# Side-chain preferences of a minibinder against a citrate lyase acyl carrier protein

A binder for this site must cover nonpolar side chains on neighbouring helices while accommodating the charged ones among them. Burying valine, alanine or leucine is generally favorable, but burying aspartate, glutamate or arginine strips away water that a polar partner may have to replace. The target is the citrate lyase acyl carrier protein (ACP) from the Parcubacteria group, possibly a single domain of it, and the binder is a helical protein of 91 residues.

Target sequence: MELKINFLENGREAALILTDEGRILDELIIPIDNSFDTLLVTSIDKIFKKNRIDKSSLKVVNVAPETDNGSVAYRTARAVGEALKS

Starting binder sequence: MDKKVLKILEKIEEALEEFIELFKREKNKGYAFSFLKILNEARKEIEKTIDDKEELKIALSFFDDVKKIFFDAIYEVIEEKEKEEKEEKEQ

Here is the predicted structure of the unmutated complex.
């Protein structure tokens, strides 16, 4: 089971995509604003509860694209991804 | 400031200090995401509890500081892992 955090080309939104064996189980678009760190954590928790998934079932967290790895939003997403990995 | 609020802030600070120590030593990793959720829930409770505008601003600034410290600590682990992986590939 994999969670993808994709920064969209519009530069204003990120897509949270939960997949299992290549099948999309859930998808949520969230804004990249001053509350992104809070909204990211809350939205991931919501996705897990909605799909009745335990965090331990998550094998991979992918944050993409890496083209702006110095941005606050990208660093936040990377840190949340690491926090999800047991 | 309300005694209930002060107790919450003290508990968060203590948990942060303990978590950073354990997280960097690769212990207690299973609680990292839960800590972020607890921070968000506690912040929300503080917003509902404090009526005084200036007191609220101070309390919310505390949560912003705690999250920054927490994210910085996690990102240091990411950077260390990436450095180690690079060195292994160069051998």
């Amino acid at each position: 089971m994999e969670l993808k955090i994709n920064f969209l080309e519009n530069g204003r939104e990120a897509a949270l995509i939960l997949t299992d064996e290549g099948r999309i189980l859930d998808e949520l678009i969230i804004p990249i604003d001053n509350s992104f760190d809070t909204l990211l954590v809350t939205s991931i928790d919501k996705i897990f509860k909605k799909n009745r998934i335990d965090k331990s079932s998550l094998k991979v967290v992918n944050v993409a694209p890496e083209t702006d790895n110095g941005s606050v939003a990208y660093r936040t997403a990377r840190a949340v991804g690491e926090a999800l990995k047991s | 400031m309300d005694k209930k609020v002060l107790k919450i802030l003290e508990k968060i600070e203590e948990a942060l200090e303990e978590f950073i120590e354990l997280f960097k030593r690769e212990k207690n990793k299973g609680y990292a995401f839960s800590f972020l959720k607890i921070l968000n829930e506690a912040r929300k409770e503080i917003e509902k509890t404090i009526d005084d505008k200036e007191e609220l601003k101070i309390a919310l600034s505390f949560f912003d500081d705690v999250k920054k410290i927490f994210f910085d600590a996690i990102y240091e682990v990411i950077e260390e892992k990436e450095k180690e992986e690079k060195e292994e590939k160069e051998q």

All structures and binding effects described here are computed, and experiments might show something different.

The binder meets the target through its second and third helices and the loop preceding the second. Each mutant is made from, and compared with, the best design so far, called the incumbent.

## 1. K29F and G30A

Both mutations lie in the binder's loop. Lys29 only grazes target Glu82, Ala83, Lys85 and Ser86, while the backbone of Gly30 hydrogen-bonds to target Lys55. The mutant is predicted to bind more tightly and becomes the incumbent.

Phe29 rests against target Glu82 and makes a backbone hydrogen bond to Ser86, whereas Ala30 gives up the Lys55 bond and brushes Ser86. Firmer contact at position 29 or a less flexible loop could account for the gain, and the pair does not separate them.

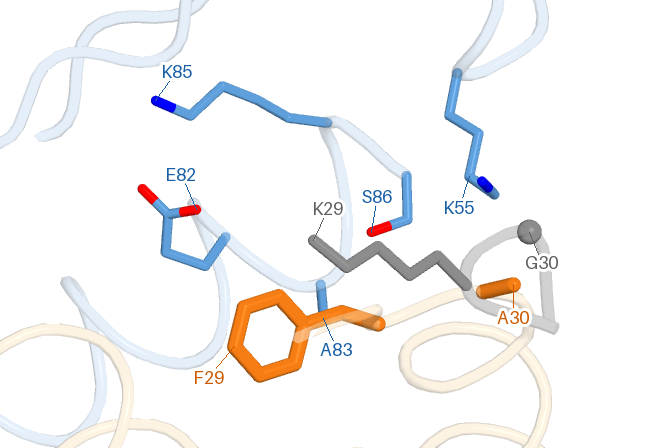
K29F and G30A near target Lys55, Glu82 and Ser86, with old side chains gray, new ones orange and target residues blue. The close-ups each come from a single predicted structure, whose polar contacts are dashed; some don't hold up in repeat predictions, and the text doesn't count them.

## 2. F71D and E79Q

On the binder's third helix, Phe71 lies against target Asp37, Thr76, Ala79 and Val80, and Glu79 has marginal contact with target Arg75. The predicted effect is strongly negative.

No reliable binding arrangement emerges. Aspartate would put a charge on a largely nonpolar patch, close to the like charge of target Asp37, which makes F71D the likelier cause.

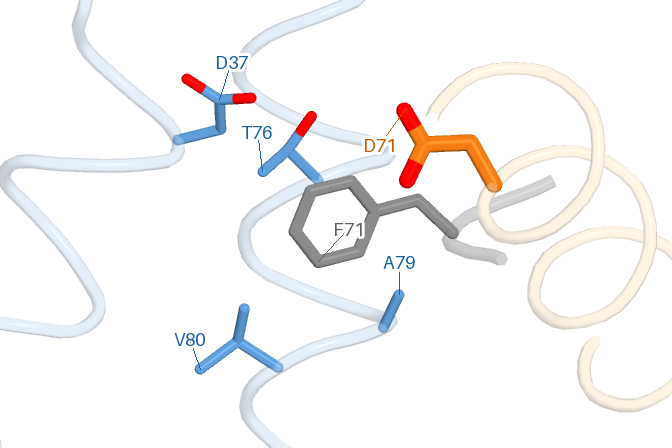
F71D, laid onto the earlier design's pose, with target Asp37, Thr76, Ala79 and Val80.

## 3. K67L and F71P

Binder Lys67 lies along target Asp37, forms a salt bridge with it and hydrogen-bonds to Thr38. It is mutated together with Phe71, a turn further along the helix. The pair is predicted to impair binding severely.

The mutant cannot be placed on the target with confidence. Leucine cannot supply lysine's polar bonds, and proline both removes the ring and tends to break a helix, so either could be responsible.

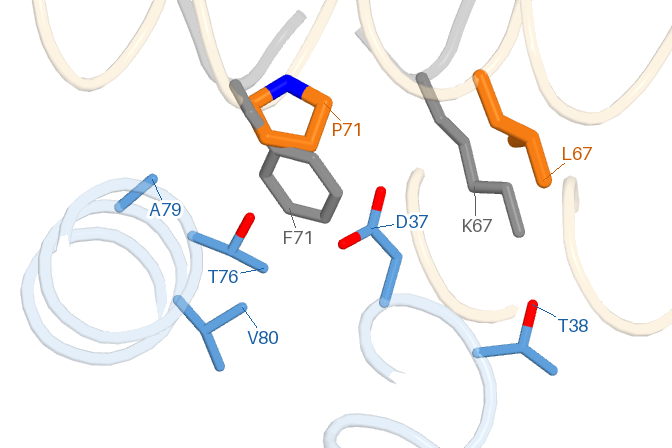
K67L and F71P with target Asp37, Thr38, Thr76, Ala79 and Val80.

## 4. K67Y and D72Q

These mutations replace the binder's partners in two salt bridges, Lys67 with target Asp37 and Asp72 with target Arg75. The result is a large predicted loss.

The binding geometry becomes uncertain. Tyrosine and glutamine can form hydrogen bonds but carry no charge, which suggests that charge pairing matters in at least one of these places.

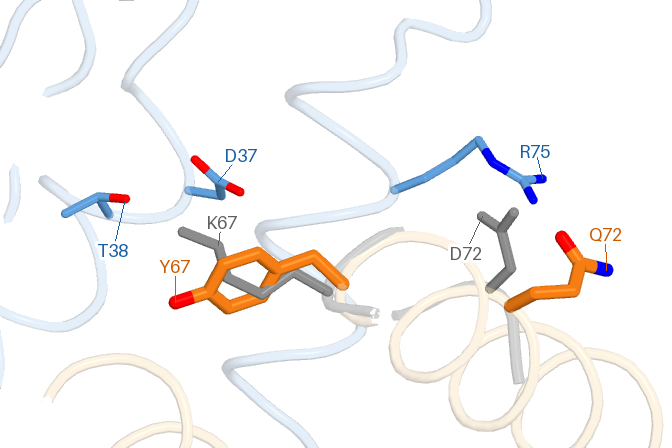
K67Y and D72Q, laid onto the earlier design's pose, with target Asp37, Thr38 and Arg75.

## 5. V5I and F29A

Val5, on the binder's first helix, has no steady target contact, while Phe29 touches target Glu82 and bonds through its backbone to Ser86. This mutant is predicted to bind much more tightly and replaces the incumbent.

Ala29 keeps the Glu82 contact without the Ser86 bond, and binder Val77 now reaches target Glu82 too. Removing the ring may let the third helix settle closer. Ile5 stays away from the target but could contribute by stabilizing the binder's fold.

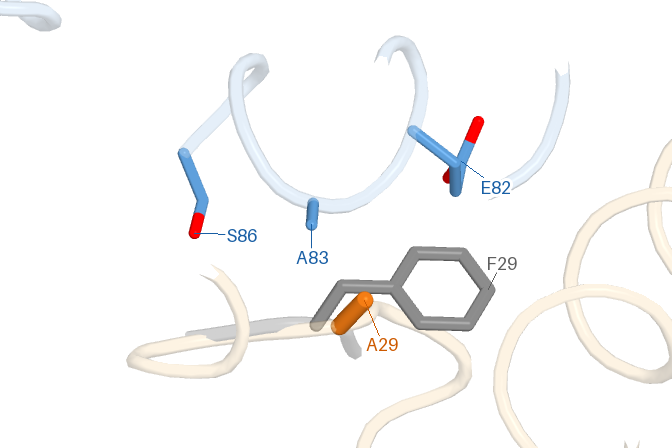
F29A beside target Glu82, Ala83 and Ser86.

## 6. K67E and I78V

Binder Lys67 engages target Asp37 and Thr38, and Ile78 lies against target Arg78 and Glu82. Changing both is predicted to be very harmful.

No dependable complex is obtained. Glutamate would face Asp37 with a like charge, a more drastic change than shortening isoleucine to valine, although neither mutation is tested alone.

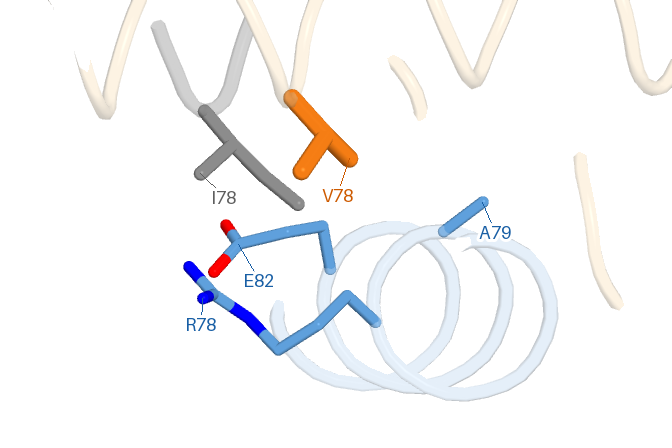
I78V with target Arg78, Ala79 and Glu82.

## 7. A30S and F33W

Ala30 of the binder makes no steady contact, whereas Phe33, on the second helix, sits among target Val41, Ile44, Val80, Ala83 and Leu84. Predicted binding is essentially unchanged, and the incumbent stays.

Trp33 leaves target Val80 but extends to Asp45, Phe48 and Lys55. The backbone of Ser30 bonds to Lys55, while binder Ala29 loses its contact with target Glu82. The site evidently has room for the larger ring, and gains and losses may cancel.

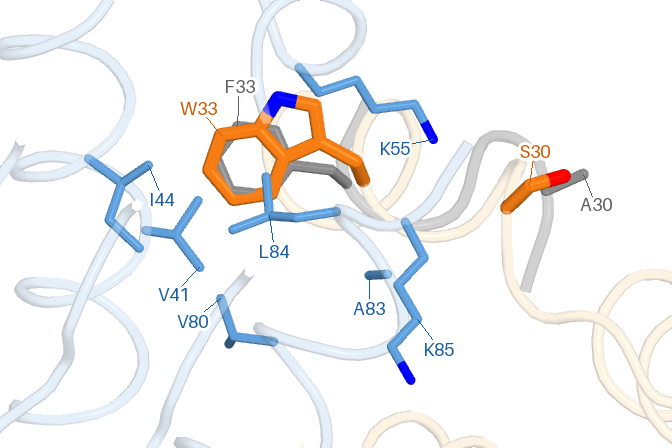
A30S and F33W with target Val41, Ile44, Lys55, Val80, Ala83 and Leu84.

## 8. A29G and K37Y

Binder Ala29 touches target Glu82, and Lys37 lies against target Asp45, forming a salt bridge. A large loss of binding is predicted.

Gly29 only skims the target, and binder Val77 loses target Glu82. Tyr37 contacts target Val41 and Asp45 without the ion pair. Glycine may loosen the loop, or the rigid ring may fit poorly beside Asp45.

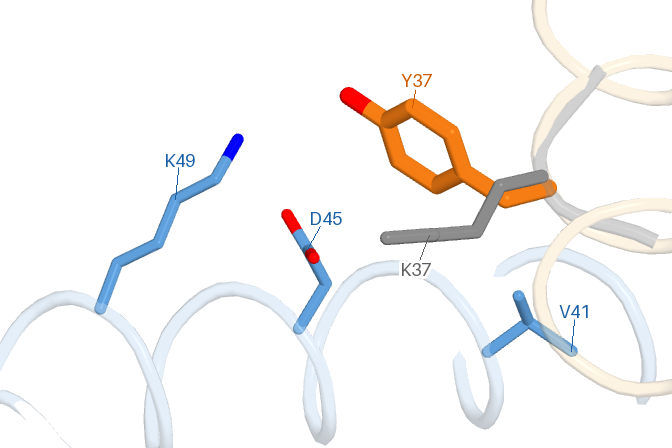
K37Y near target Val41, Asp45 and Lys49.

## 9. F33A and I74L

Binder Phe33 covers the nonpolar patch around target Val41, Ile44 and Leu84, and Ile74 meets target Ala79 and Glu82. The mutations are predicted to impair binding greatly.

The model finds no convincing placement. Alanine would leave most of the ring's space empty, a more plausible cause than exchanging isoleucine for its isomer.

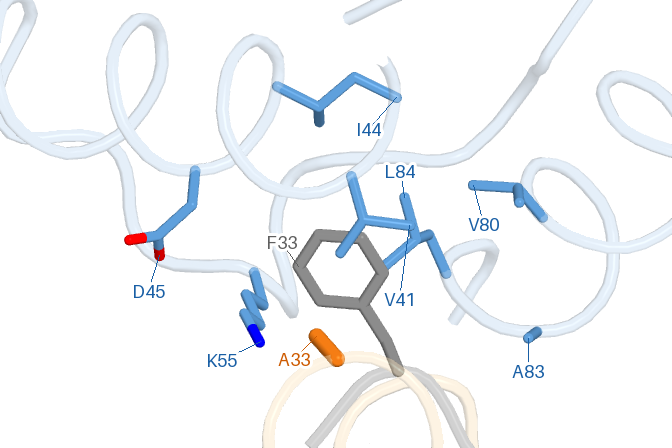
F33A with target Val41, Ile44, Val80, Ala83 and Leu84.

## 10. F71I and Y75L

Two binder aromatics become aliphatic: Phe71, which spans target Asp37, Thr76, Ala79 and Val80, and Tyr75, which lies against target Arg75 and Arg78. The mutant is predicted to bind far more weakly.

Ile71 retains only Thr76 and Ala79, Leu75 trades Arg78 for Ala79, and binder Val77 parts from target Glu82. Hydrophobicity alone seems insufficient, perhaps because flat rings reach further and pair well with arginine.

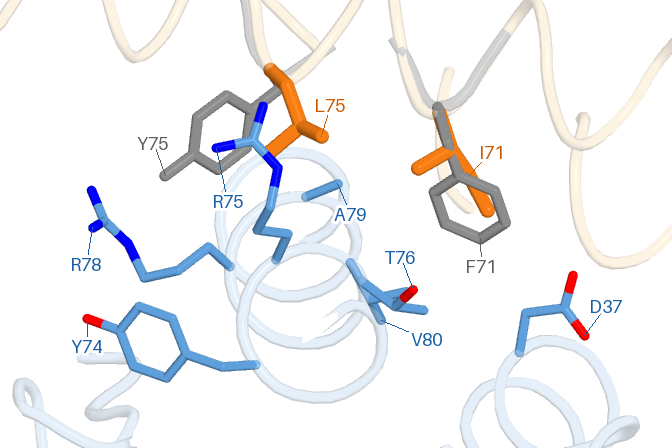
F71I and Y75L with target Asp37, Arg75, Thr76, Arg78, Ala79 and Val80.

## 11. Y31N and I74L

Tyr31, in the binder's loop, has no lasting target contact, while Ile74 touches target Ala79 and Glu82. Here the predicted effect is negative.

Asn31 also stays clear of the target, and Leu74 keeps both contacts and adds Ala83, so the contacts do not explain the loss. Since a complex is still modelled with Leu74, F33A probably contributed to the larger loss in mutant 9.

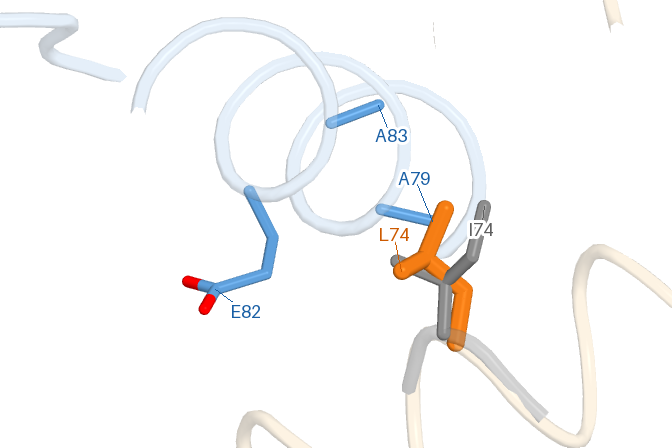
I74L beside target Ala79, Glu82 and Ala83.

## 12. Y75D and I78Y

Binder Tyr75 and Ile78 both contact target Arg78, with the former also touching Arg75 and the latter Glu82. Replacing them is predicted to be highly harmful.

The mutant has no well-defined position on the target. Aspartate complements the arginines in charge but offers little surface for them to rest on, and tyrosine may be too bulky at position 78.

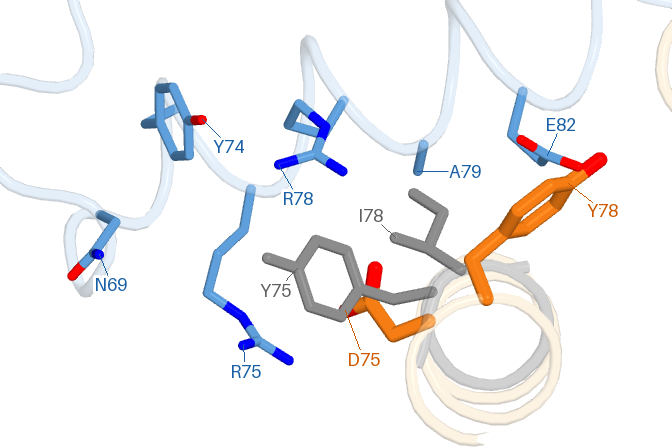
Y75D and I78Y, laid onto the earlier design's pose, with target Arg75, Arg78 and Glu82.

## 13. A32F and E82D

Ala32, on the binder's second helix, touches target Ala83, and the binder's own Glu82 forms a salt bridge with target Arg78. The outcome is a large predicted loss.

The docking becomes unreliable. Contact between two alanines implies a close approach that a phenyl ring would probably obstruct. Aspartate keeps the charge but may also fall short of Arg78.

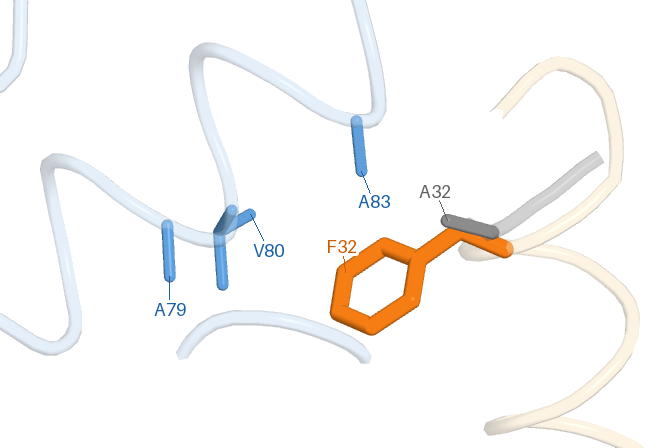
A32F with target Ala79, Val80 and Ala83.

## 14. F71S and E79Q

Binder Phe71 covers the patch around target Thr76, Ala79 and Val80, while Glu79 has no steady contact in this incumbent. The pair is predicted to weaken binding sharply.

No trustworthy complex results. Because Glu79 does little at the interface, the small, polar serine is the likelier cause. Aspartate, proline, isoleucine and serine at position 71 all accompany large predicted losses, which points to a need for the ring.

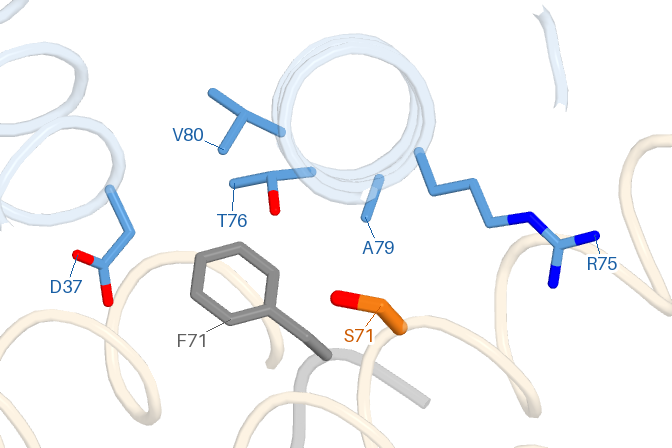
F71S with target Asp37, Thr76, Ala79 and Val80.

## 15. F33W and K37L

On the binder's second helix, Phe33 sits among target Val41, Ile44, Val80, Ala83 and Leu84, and Lys37 forms its salt bridge with target Asp45. The mutations are predicted to improve binding, and this mutant becomes the incumbent.

Trp33 again leaves Val80 and reaches Asp45, Phe48 and Lys55. Leu37 stays against Asp45 without an ion pair, and the backbone of binder Ala29 gains a bond to target Ser86. Broader burial by the indole and the helix-favoring leucine may both help. The salt bridge appears dispensable here, so its absence is unlikely to explain mutant 8 fully.

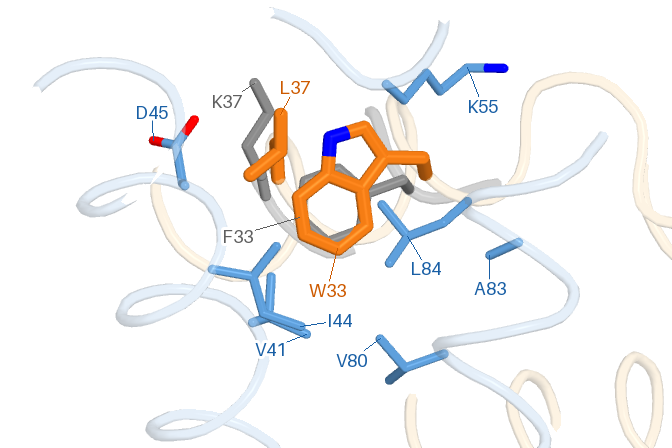
F33W and K37L with target Val41, Ile44, Asp45, Lys55 and Leu84.

## 16. A30S and R43K

Binder Ala30 lightly touches target Ser86, and Arg43, on the second helix, has no steady partner on the target. This mutant is predicted to bind more weakly.

Ser30 makes a backbone bond to target Lys55, Lys43 grazes Thr38, and binder Ala29 loses its bond to Ser86. As in mutant 7, Ser30 coincides with a lost contact at position 29. It may draw the loop toward Lys55 at a cost, possibly masking a benefit from tryptophan in that earlier mutant.

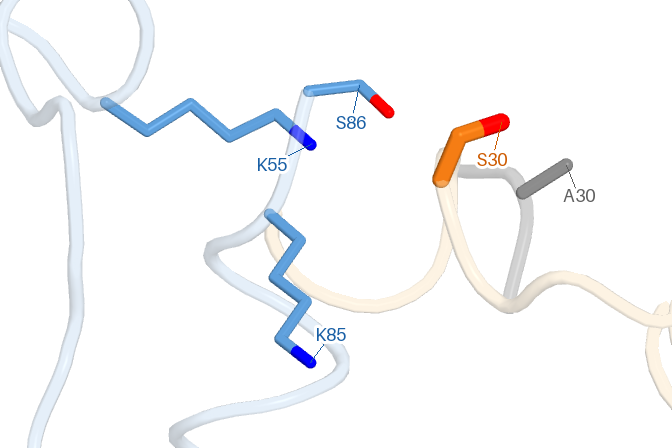
A30S near target Lys55, Lys85 and Ser86.

## 17. L16G and A29F

Leu16, on the binder's first helix, makes no steady target contact, while Ala29 touches target Glu82 and bonds to Ser86. The predicted effect is large and negative.

Phe29 keeps only the Glu82 contact, and binder Val77 loses its own, although binder Asn40 gains a hydrogen bond to the backbone of target Thr38. The ring may crowd the interface, and Gly16 could separately destabilize its helix.

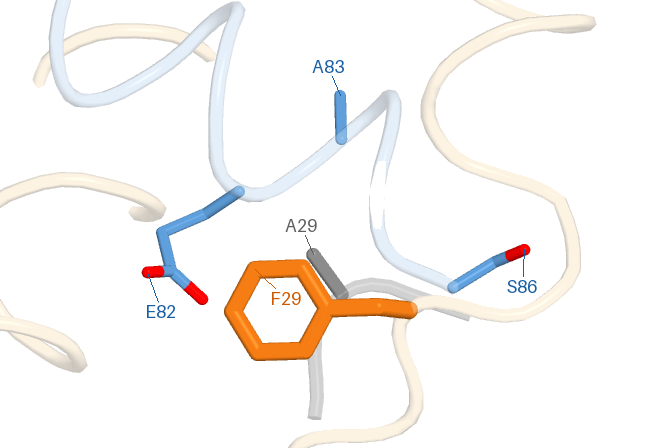
A29F with target Glu82, Ala83 and Ser86.

## 18. A29F and V66I

Binder Ala29, in contact with target Glu82 and Ser86, is mutated alongside Val66, a third-helix residue with no regular target contact. Binding is predicted to be much weaker.

Phe29 retains the Ser86 bond, but both it and binder Val77 lose target Glu82. Binder Asn40 now touches target Val41, and Ile66 stays off the interface. With so conservative an accompanying mutation, and given mutants 5 and 17, alanine appears to suit position 29 better than phenylalanine.

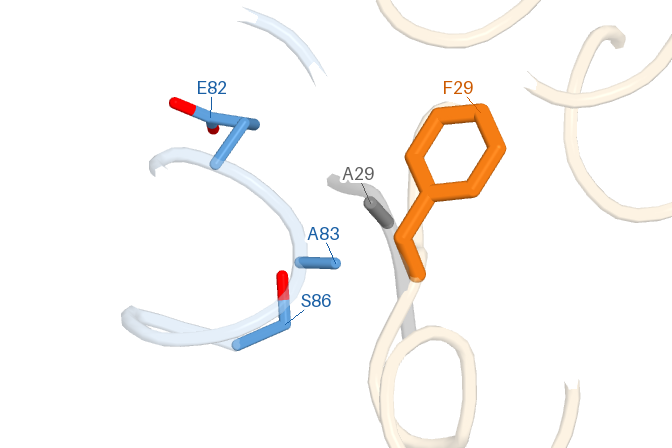
A29F alongside target Glu82, Ala83 and Ser86.

## What the target asks of a binder

The best design is mutant 15, which differs from the start by V5I, K29A, G30A, F33W and K37L. It is predicted to bind much more tightly than the starting design, with a confidently modelled interface.

Final binder sequence: MDKKILKILEKIEEALEEFIELFKREKNAAYAWSFLLILNEARKEIEKTIDDKEELKIALSFFDDVKKIFFDAIYEVIEEKEKEEKEEKEQ

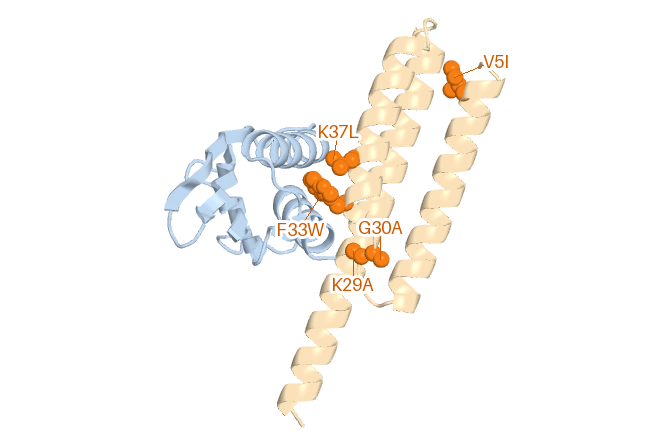
The final complex, with the target pale blue, the binder pale orange and side chains that differ from the start as orange spheres.

The predictions favor two aromatic anchors on the binder. Position 33 takes a large ring over target Val41, Ile44, Ala83 and Leu84, with tryptophan also reaching Phe48. Position 71 favors phenylalanine over target Thr76, Ala79 and Val80. Near the end of the target's last helix, small binder residues are preferred, with alanine at positions 29, 30 and 32.

Around these anchors, the predictions favor binder Lys67 against target Asp37 and Thr38, and Tyr75 against the target's Arg75 and Arg78. Binder Ile74, Val77 and Ile78 provide aliphatic contact with target Glu82, while binder Lys81 and Glu82 form salt bridges with target Glu82 and Arg78, respectively. Leucine can serve at position 37, opposite target Asp45.

Because the mutations come in pairs, each preference is an inference. The predictions argue against shrinking either anchor, removing or reversing the charge at position 67, placing bulky rings at 29, 32 or 78, and introducing glycine or proline into the helices.